A lone glutamate stands out on the helical face of this site, with loops to one side and a patch of valines, leucines and isoleucines to the other. It belongs to our target, a tRNA pseudouridine synthase from Flavobacteriaceae, or possibly one domain of it.

Target sequence: MACPEEVDLNHRLKTNKLRYFIELSYNGKNYHGWQIQPNAISIQEVLEQVLTTLLRTRIGVVGAGRTDAGVHATQIFAHFDSENSLDEKEFVYKLNSILPKTIVVANVSSV

Starting binder, a nanobody: DVQLQASGGGSVQAGGSLRLSCVASQNISSFFLLGWYRQVPGSQRERVALILKDYTDAAGSVEGRFTISRDNAKNSIYLQMNNLKPEDSAVYYCRAVGDYSYWGQGTQVTVSS

Every structure and binding outcome here comes from computation rather than experiment. Numbering runs sequentially along each chain, without an antibody scheme.

At the start, the binder's F32 and L33 in CDR1 and L52, K53, Y55 and D57 in CDR2 lie against the target's helices. In CDR3, R95 pairs with that glutamate, target E45, and V97 meets target I41. We build each mutant from the best design so far, the baseline, and compare the two.

## Mutant 1: position 55

Does Y to F at position 55 weaken or strengthen predicted binding?

Prediction: It weakens it, so the baseline stays.

In CDR2, Y55 rests against target T53, L54 and I98. With phenylalanine, the binder has no reliable placement. Only a hydroxyl is removed, which suggests that a polar tip is useful here.

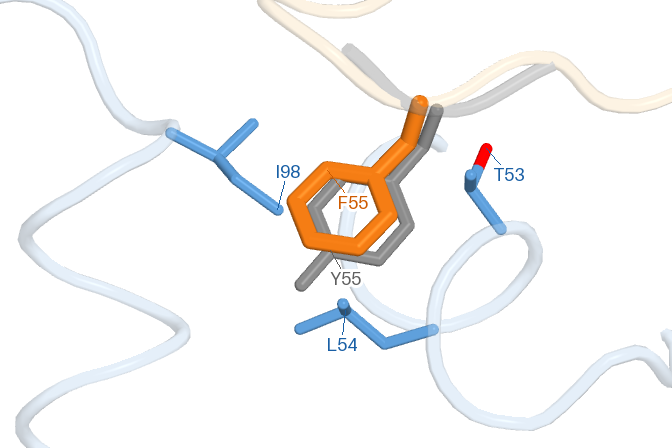
Y to F at position 55 beside target T53, L54 and I98, with the old side chain gray, the new one orange and target residues blue. These views use one predicted model apiece and draw its polar contacts as dashes; a bond that most other predictions lack is treated as absent in the text.

## Mutant 2: positions 53, 57 and 100

Could K to R at position 53, D to N at position 57 and Y to L at position 100 boost predicted affinity?

Prediction: Yes, they likely do, and all three enter the baseline.

In CDR2, R53 keeps the lysine's contact with target I98 and adds hydrogen bonds to the backbone of I98 and L99. Where D57 simply lies against target T53, N57 hydrogen-bonds to both Q49 and T53. In CDR3, Y100 grazes target I41, while L100 finds no lasting partner.

Elsewhere, binder Y37 gains a hydrogen bond to target E45, and binder L50 and L52 reach target Q49. Binder L33 leaves Q49, and L52 leaves target T53. The new hydrogen bonds plausibly help, but we cannot credit any single mutation.

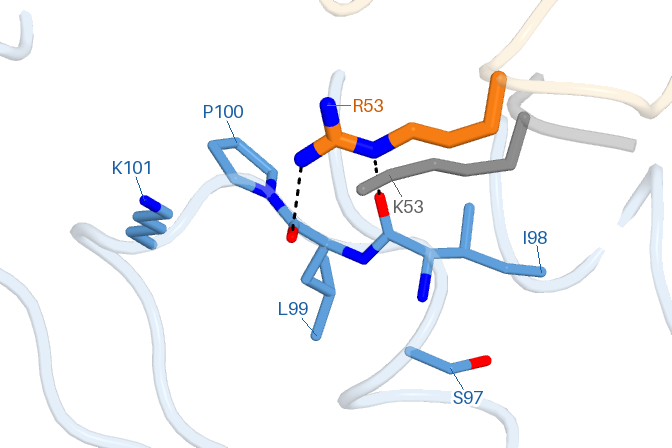
K to R at position 53, with target S97, I98, L99, P100 and K101.

## Mutant 3: position 52

True or false: with L to F at position 52, predicted binding about equals the baseline's?

Prediction: False; it is far worse, and we keep leucine.

This CDR2 leucine nestles against Q49 and V50 on a target helix. The mutant yields no trustworthy complex, perhaps because a rigid ring cannot fit the same space.

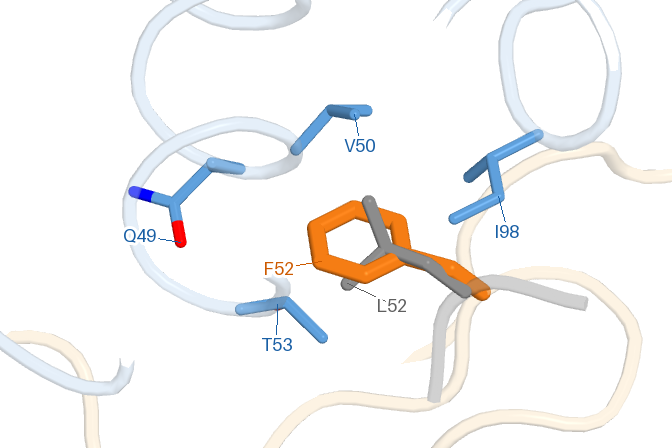
L to F at position 52, with target Q49, V50, T53 and I98.

## Mutant 4: position 99

After D to E at position 99, how well is the nanobody expected to bind?

Prediction: Probably about as well as before, so the baseline keeps aspartate.

Either acid in this CDR3 position only brushes target N30, so extra length seems to matter little. Elsewhere, binder L33 regains target Q49, while binder Y37 loses its hydrogen bond to target E45.

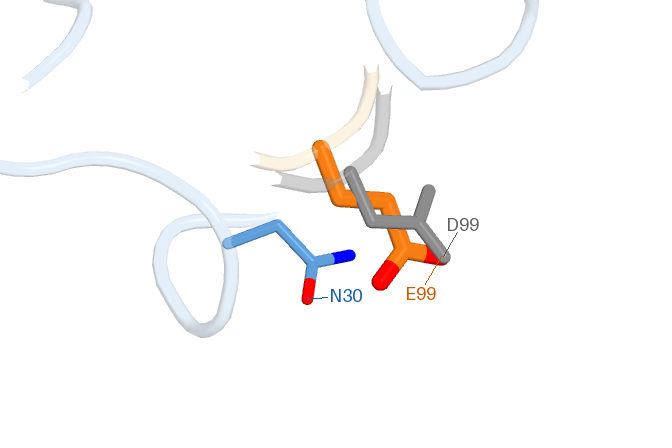
D to E at position 99, with target N30.

## Mutant 5: positions 32, 53 and 99

Do F to Y at position 32, R to F at position 53 and D to R at position 99 improve on the baseline?

Prediction: No, computed binding declines, and none is kept.

Binder F32 sits among target V46, V50, I98, L99 and P100, binder R53 bonds to the target backbone, and binder D99 skims target N30. The mutant cannot be placed with confidence. Phenylalanine cannot supply arginine's hydrogen bonds, but the other mutations may share the blame.

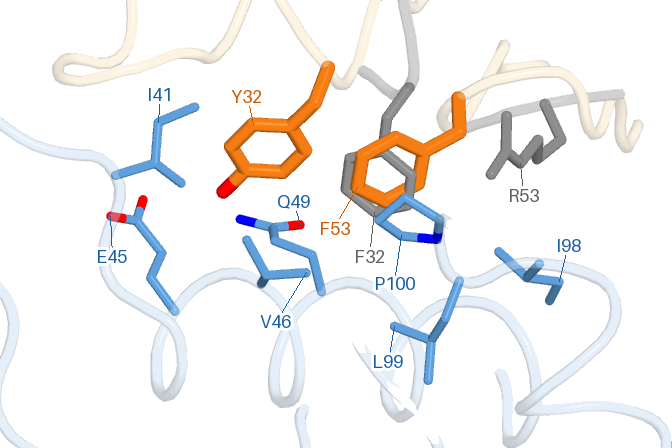
F to Y at position 32 and R to F at position 53, with target residues including V46, I98, L99 and P100.

## Mutant 6: position 95

Does R to G at position 95 weaken or strengthen modelled binding?

Prediction: It weakens it greatly; arginine stays.

From CDR3, R95 forms a salt bridge with target E45 and a hydrogen bond to the backbone of target A40. Glycine has no side chain for either job, which may be why no convincing complex emerges.

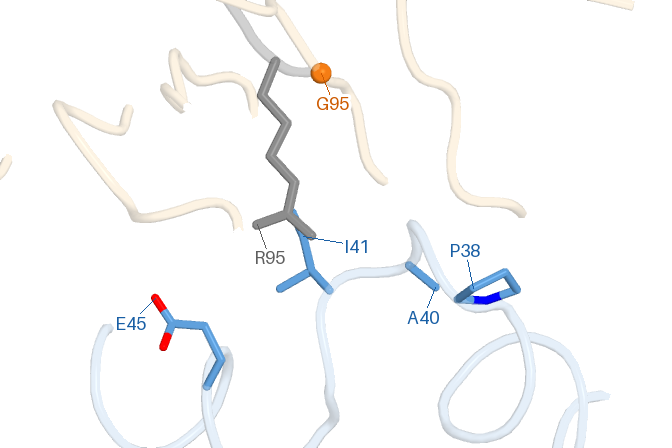
R to G at position 95, with target P38, A40, I41 and E45.

## Mutant 7: position 53

Could R to V at position 53 boost affinity?

Prediction: No, expected binding falls sharply, and the baseline stands.

Binder R53 reaches the backbone of target I98 and L99. Valine is short and its side chain cannot donate hydrogen bonds, a likely reason the binder's placement becomes uncertain.

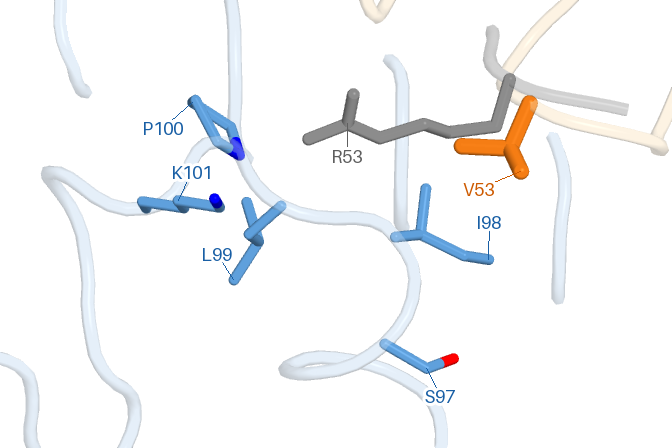
R to V at position 53, with the target stretch from S97 to K101.

## Mutant 8: position 52

True or false: L to Y at position 52 leaves computed binding about level?

Prediction: False; it is far worse, so leucine remains.

The leucine's fit against target Q49 and V50 gives way to no dependable arrangement. Tyrosine fares like phenylalanine, suggesting that ring bulk is the trouble, with or without a hydroxyl.

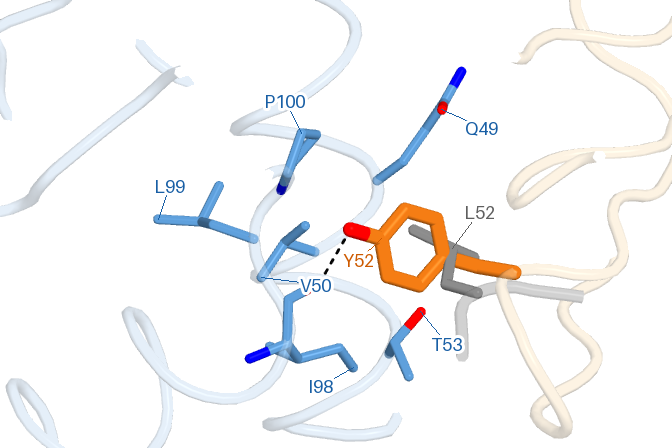
L to Y at position 52, with target residues including Q49, V50, T53 and I98.

## Mutant 9: position 55

After Y to V at position 55, how well is the nanobody predicted to bind?

Prediction: Probably less well than before; we pass over valine.

Tyrosine spans target T53, L54 and I98, whereas the mutant finds no clear position. Phenylalanine and valine both fall short, so hydrophobicity alone seems insufficient here.

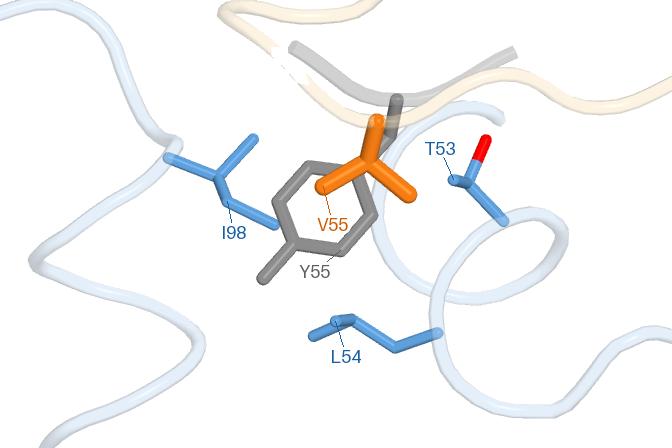
Y to V at position 55, with target T53, L54 and I98.

## Mutant 10: positions 32, 52 and 53

Do F to T at position 32, L to K at position 52 and R to Y at position 53 improve on the baseline?

Prediction: No, modelled binding declines steeply, and all are dropped.

Together they remove the ring in the target's hydrophobic patch, put a charge where leucine meets target Q49 and V50, and replace the arginine that bonds to the target backbone. No reliable complex results, and we cannot separate the three effects.

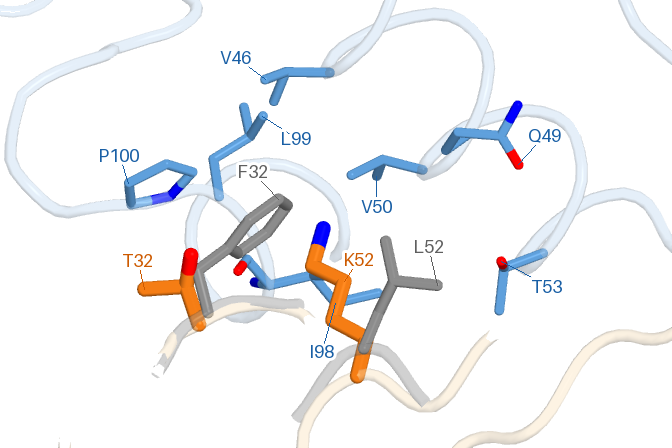
L to K at position 52 and F to T at position 32, laid onto the baseline's pose, with target residues including V46, Q49, V50 and I98.

## Mutant 11: position 53

Does R to S at position 53 weaken or strengthen predicted binding?

Prediction: It weakens it, and we retain arginine.

Serine can form hydrogen bonds, but is probably too short to make arginine's to the backbone of target I98 and L99. Its own contacts are uncertain, so they cannot explain why it costs less than valine.

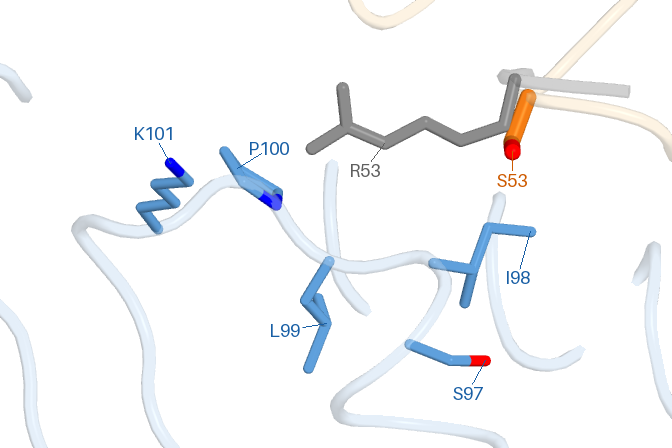
R to S at position 53, with the target stretch from S97 to K101.

## Mutant 12: positions 50, 95 and 101

Could L to M at position 50, R to E at position 95 and S to Y at position 101 boost affinity?

Prediction: No, a large loss is expected, and the baseline holds.

In the baseline, L50 in CDR2 touches target Q49, S101 in CDR3 touches target A40, and R95 engages both A40 and E45. The mutant has no well-defined placement. An acid facing target E45 is a natural suspect, though this mutant does not isolate it.

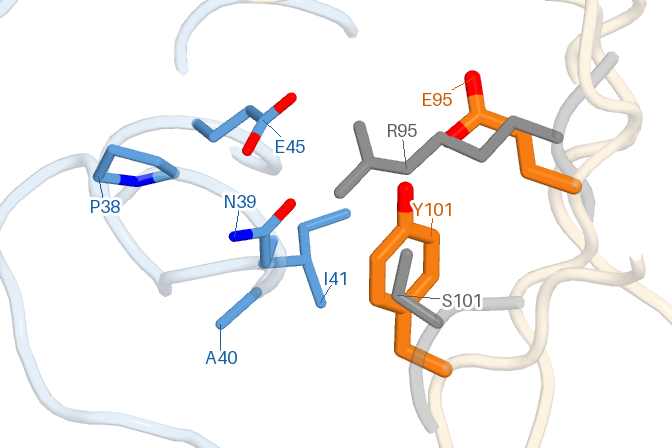
S to Y at position 101 and R to E at position 95, with target P38, N39, A40, I41 and E45.

## Mutant 13: position 55

True or false: with Y to K at position 55, predicted binding about equals the baseline's?

Prediction: False; it is better, and K55 joins the baseline.

Lysine lies against target T53, L54 and I98 just as tyrosine does, so the contacts do not explain the gain. Both offer a long nonpolar body ending in a polar group, a combination that phenylalanine and valine lack and that may suit this spot.

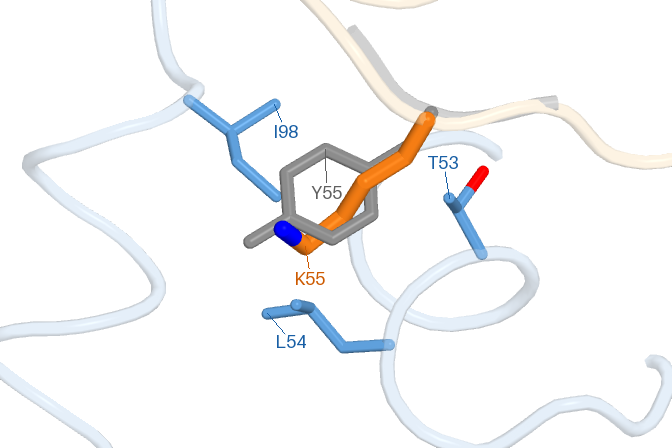
Y to K at position 55, with target T53, L54 and I98.

## Mutant 14: position 97

After V to L at position 97, how well is the nanobody expected to bind?

Prediction: Probably less well than before, so valine stays.

Both side chains reach from CDR3 to target I41. The unchanged partner offers no explanation, though the compact, beta-branched valine may simply fit better.

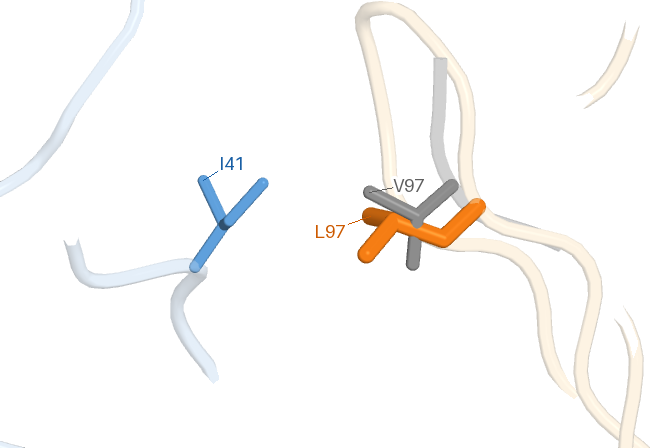
V to L at position 97, with target I41.

## Mutant 15: position 95

Does R to E at position 95, on its own, improve on the baseline?

Prediction: No, computed binding declines severely, and arginine remains.

The salt bridge to target E45 loses its positive partner, and no credible complex appears. Like charges may repel, but glycine is also very costly, so losing arginine may be damage enough.

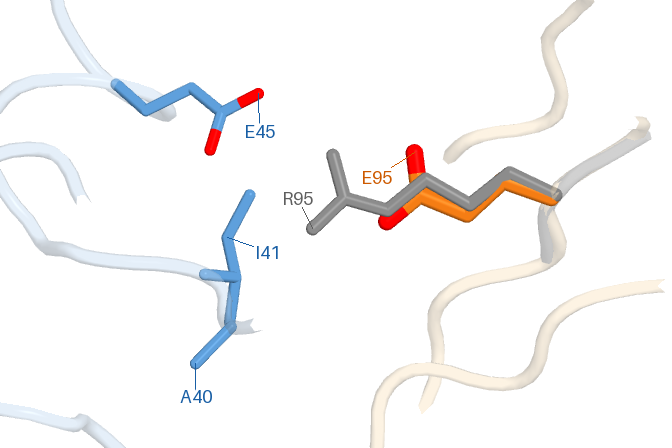
R to E at position 95, laid onto the baseline's pose, with target A40, I41 and E45.

## Mutant 16: position 32

Does F to W at position 32 weaken or strengthen modelled binding?

Prediction: It strengthens it, and W32 enters the baseline.

Before the mutation, F32 in CDR1 touches target V46 and P100. Tryptophan keeps both, reaches V50 and hydrogen-bonds to the backbone of I98. Its larger ring and NH group seem well suited to a hydrophobic patch edged by exposed backbone. Binder R53 also gains a hydrogen bond to the backbone of target S97, and binder S101 forms a backbone-to-backbone one with target N39.

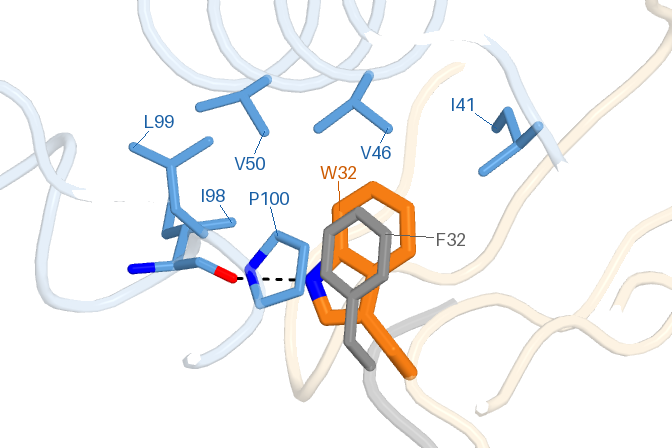
F to W at position 32, with target residues including V46, V50, I98 and P100.

## Mutant 17: position 52

Could L to T at position 52 boost affinity?

Prediction: No, expected binding drops greatly, and we keep leucine.

Binder L52 now contacts target Q49, V50 and I98. With the smaller, polar threonine, the binder cannot be placed reliably. Since larger rings also fail, the site appears to need leucine's size as well as its nonpolar character.

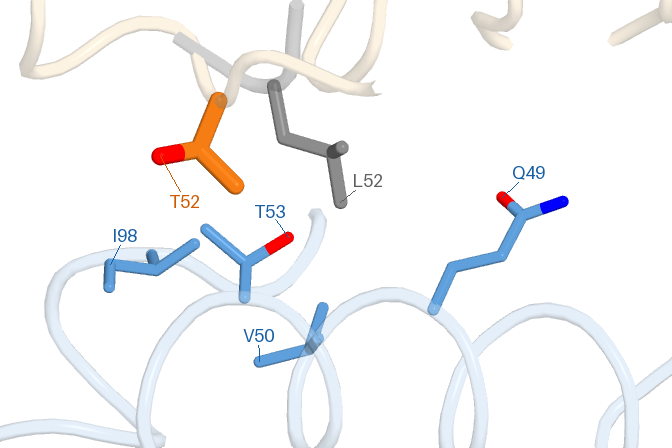
L to T at position 52, with target Q49, V50, T53 and I98.

## What does this target want?

The best design carries W32, R53, K55, N57 and L100. It is predicted to bind far better than the start, with moderate confidence in the modelled interface.

Final sequence: DVQLQASGGGSVQAGGSLRLSCVASQNISSFWLLGWYRQVPGSQRERVALILRDKTNAAGSVEGRFTISRDNAKNSIYLQMNNLKPEDSAVYYCRAVGDLSYWGQGTQVTVSS

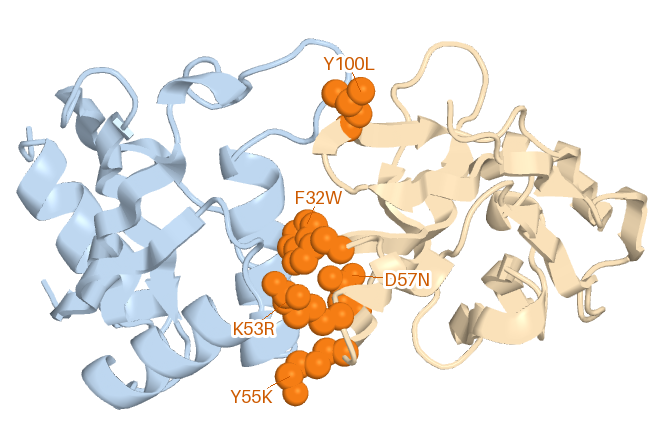
The whole final complex, with the target pale blue, the binder pale orange and side chains that differ from the start as orange spheres.

The predictions favor a closely fitted hydrophobic center: tryptophan at binder position 32 against target V46, V50 and P100, and leucine at 52 against target Q49, V50 and I98. Around it they favor two arginines, one at 95 pairing with target E45 and one at 53 bonding to the target backbone from S97 to L99.

Binder position 55 does best with lysine, long and polar at its tip, and 97 prefers valine to leucine. Asparagine at 57 offers hydrogen bonds to target Q49 and T53, though it is never tested alone.

The predictions argue against aromatic rings or threonine at binder position 52, short side chains at 53, purely nonpolar ones at 55, and removing or reversing the positive charge at 95.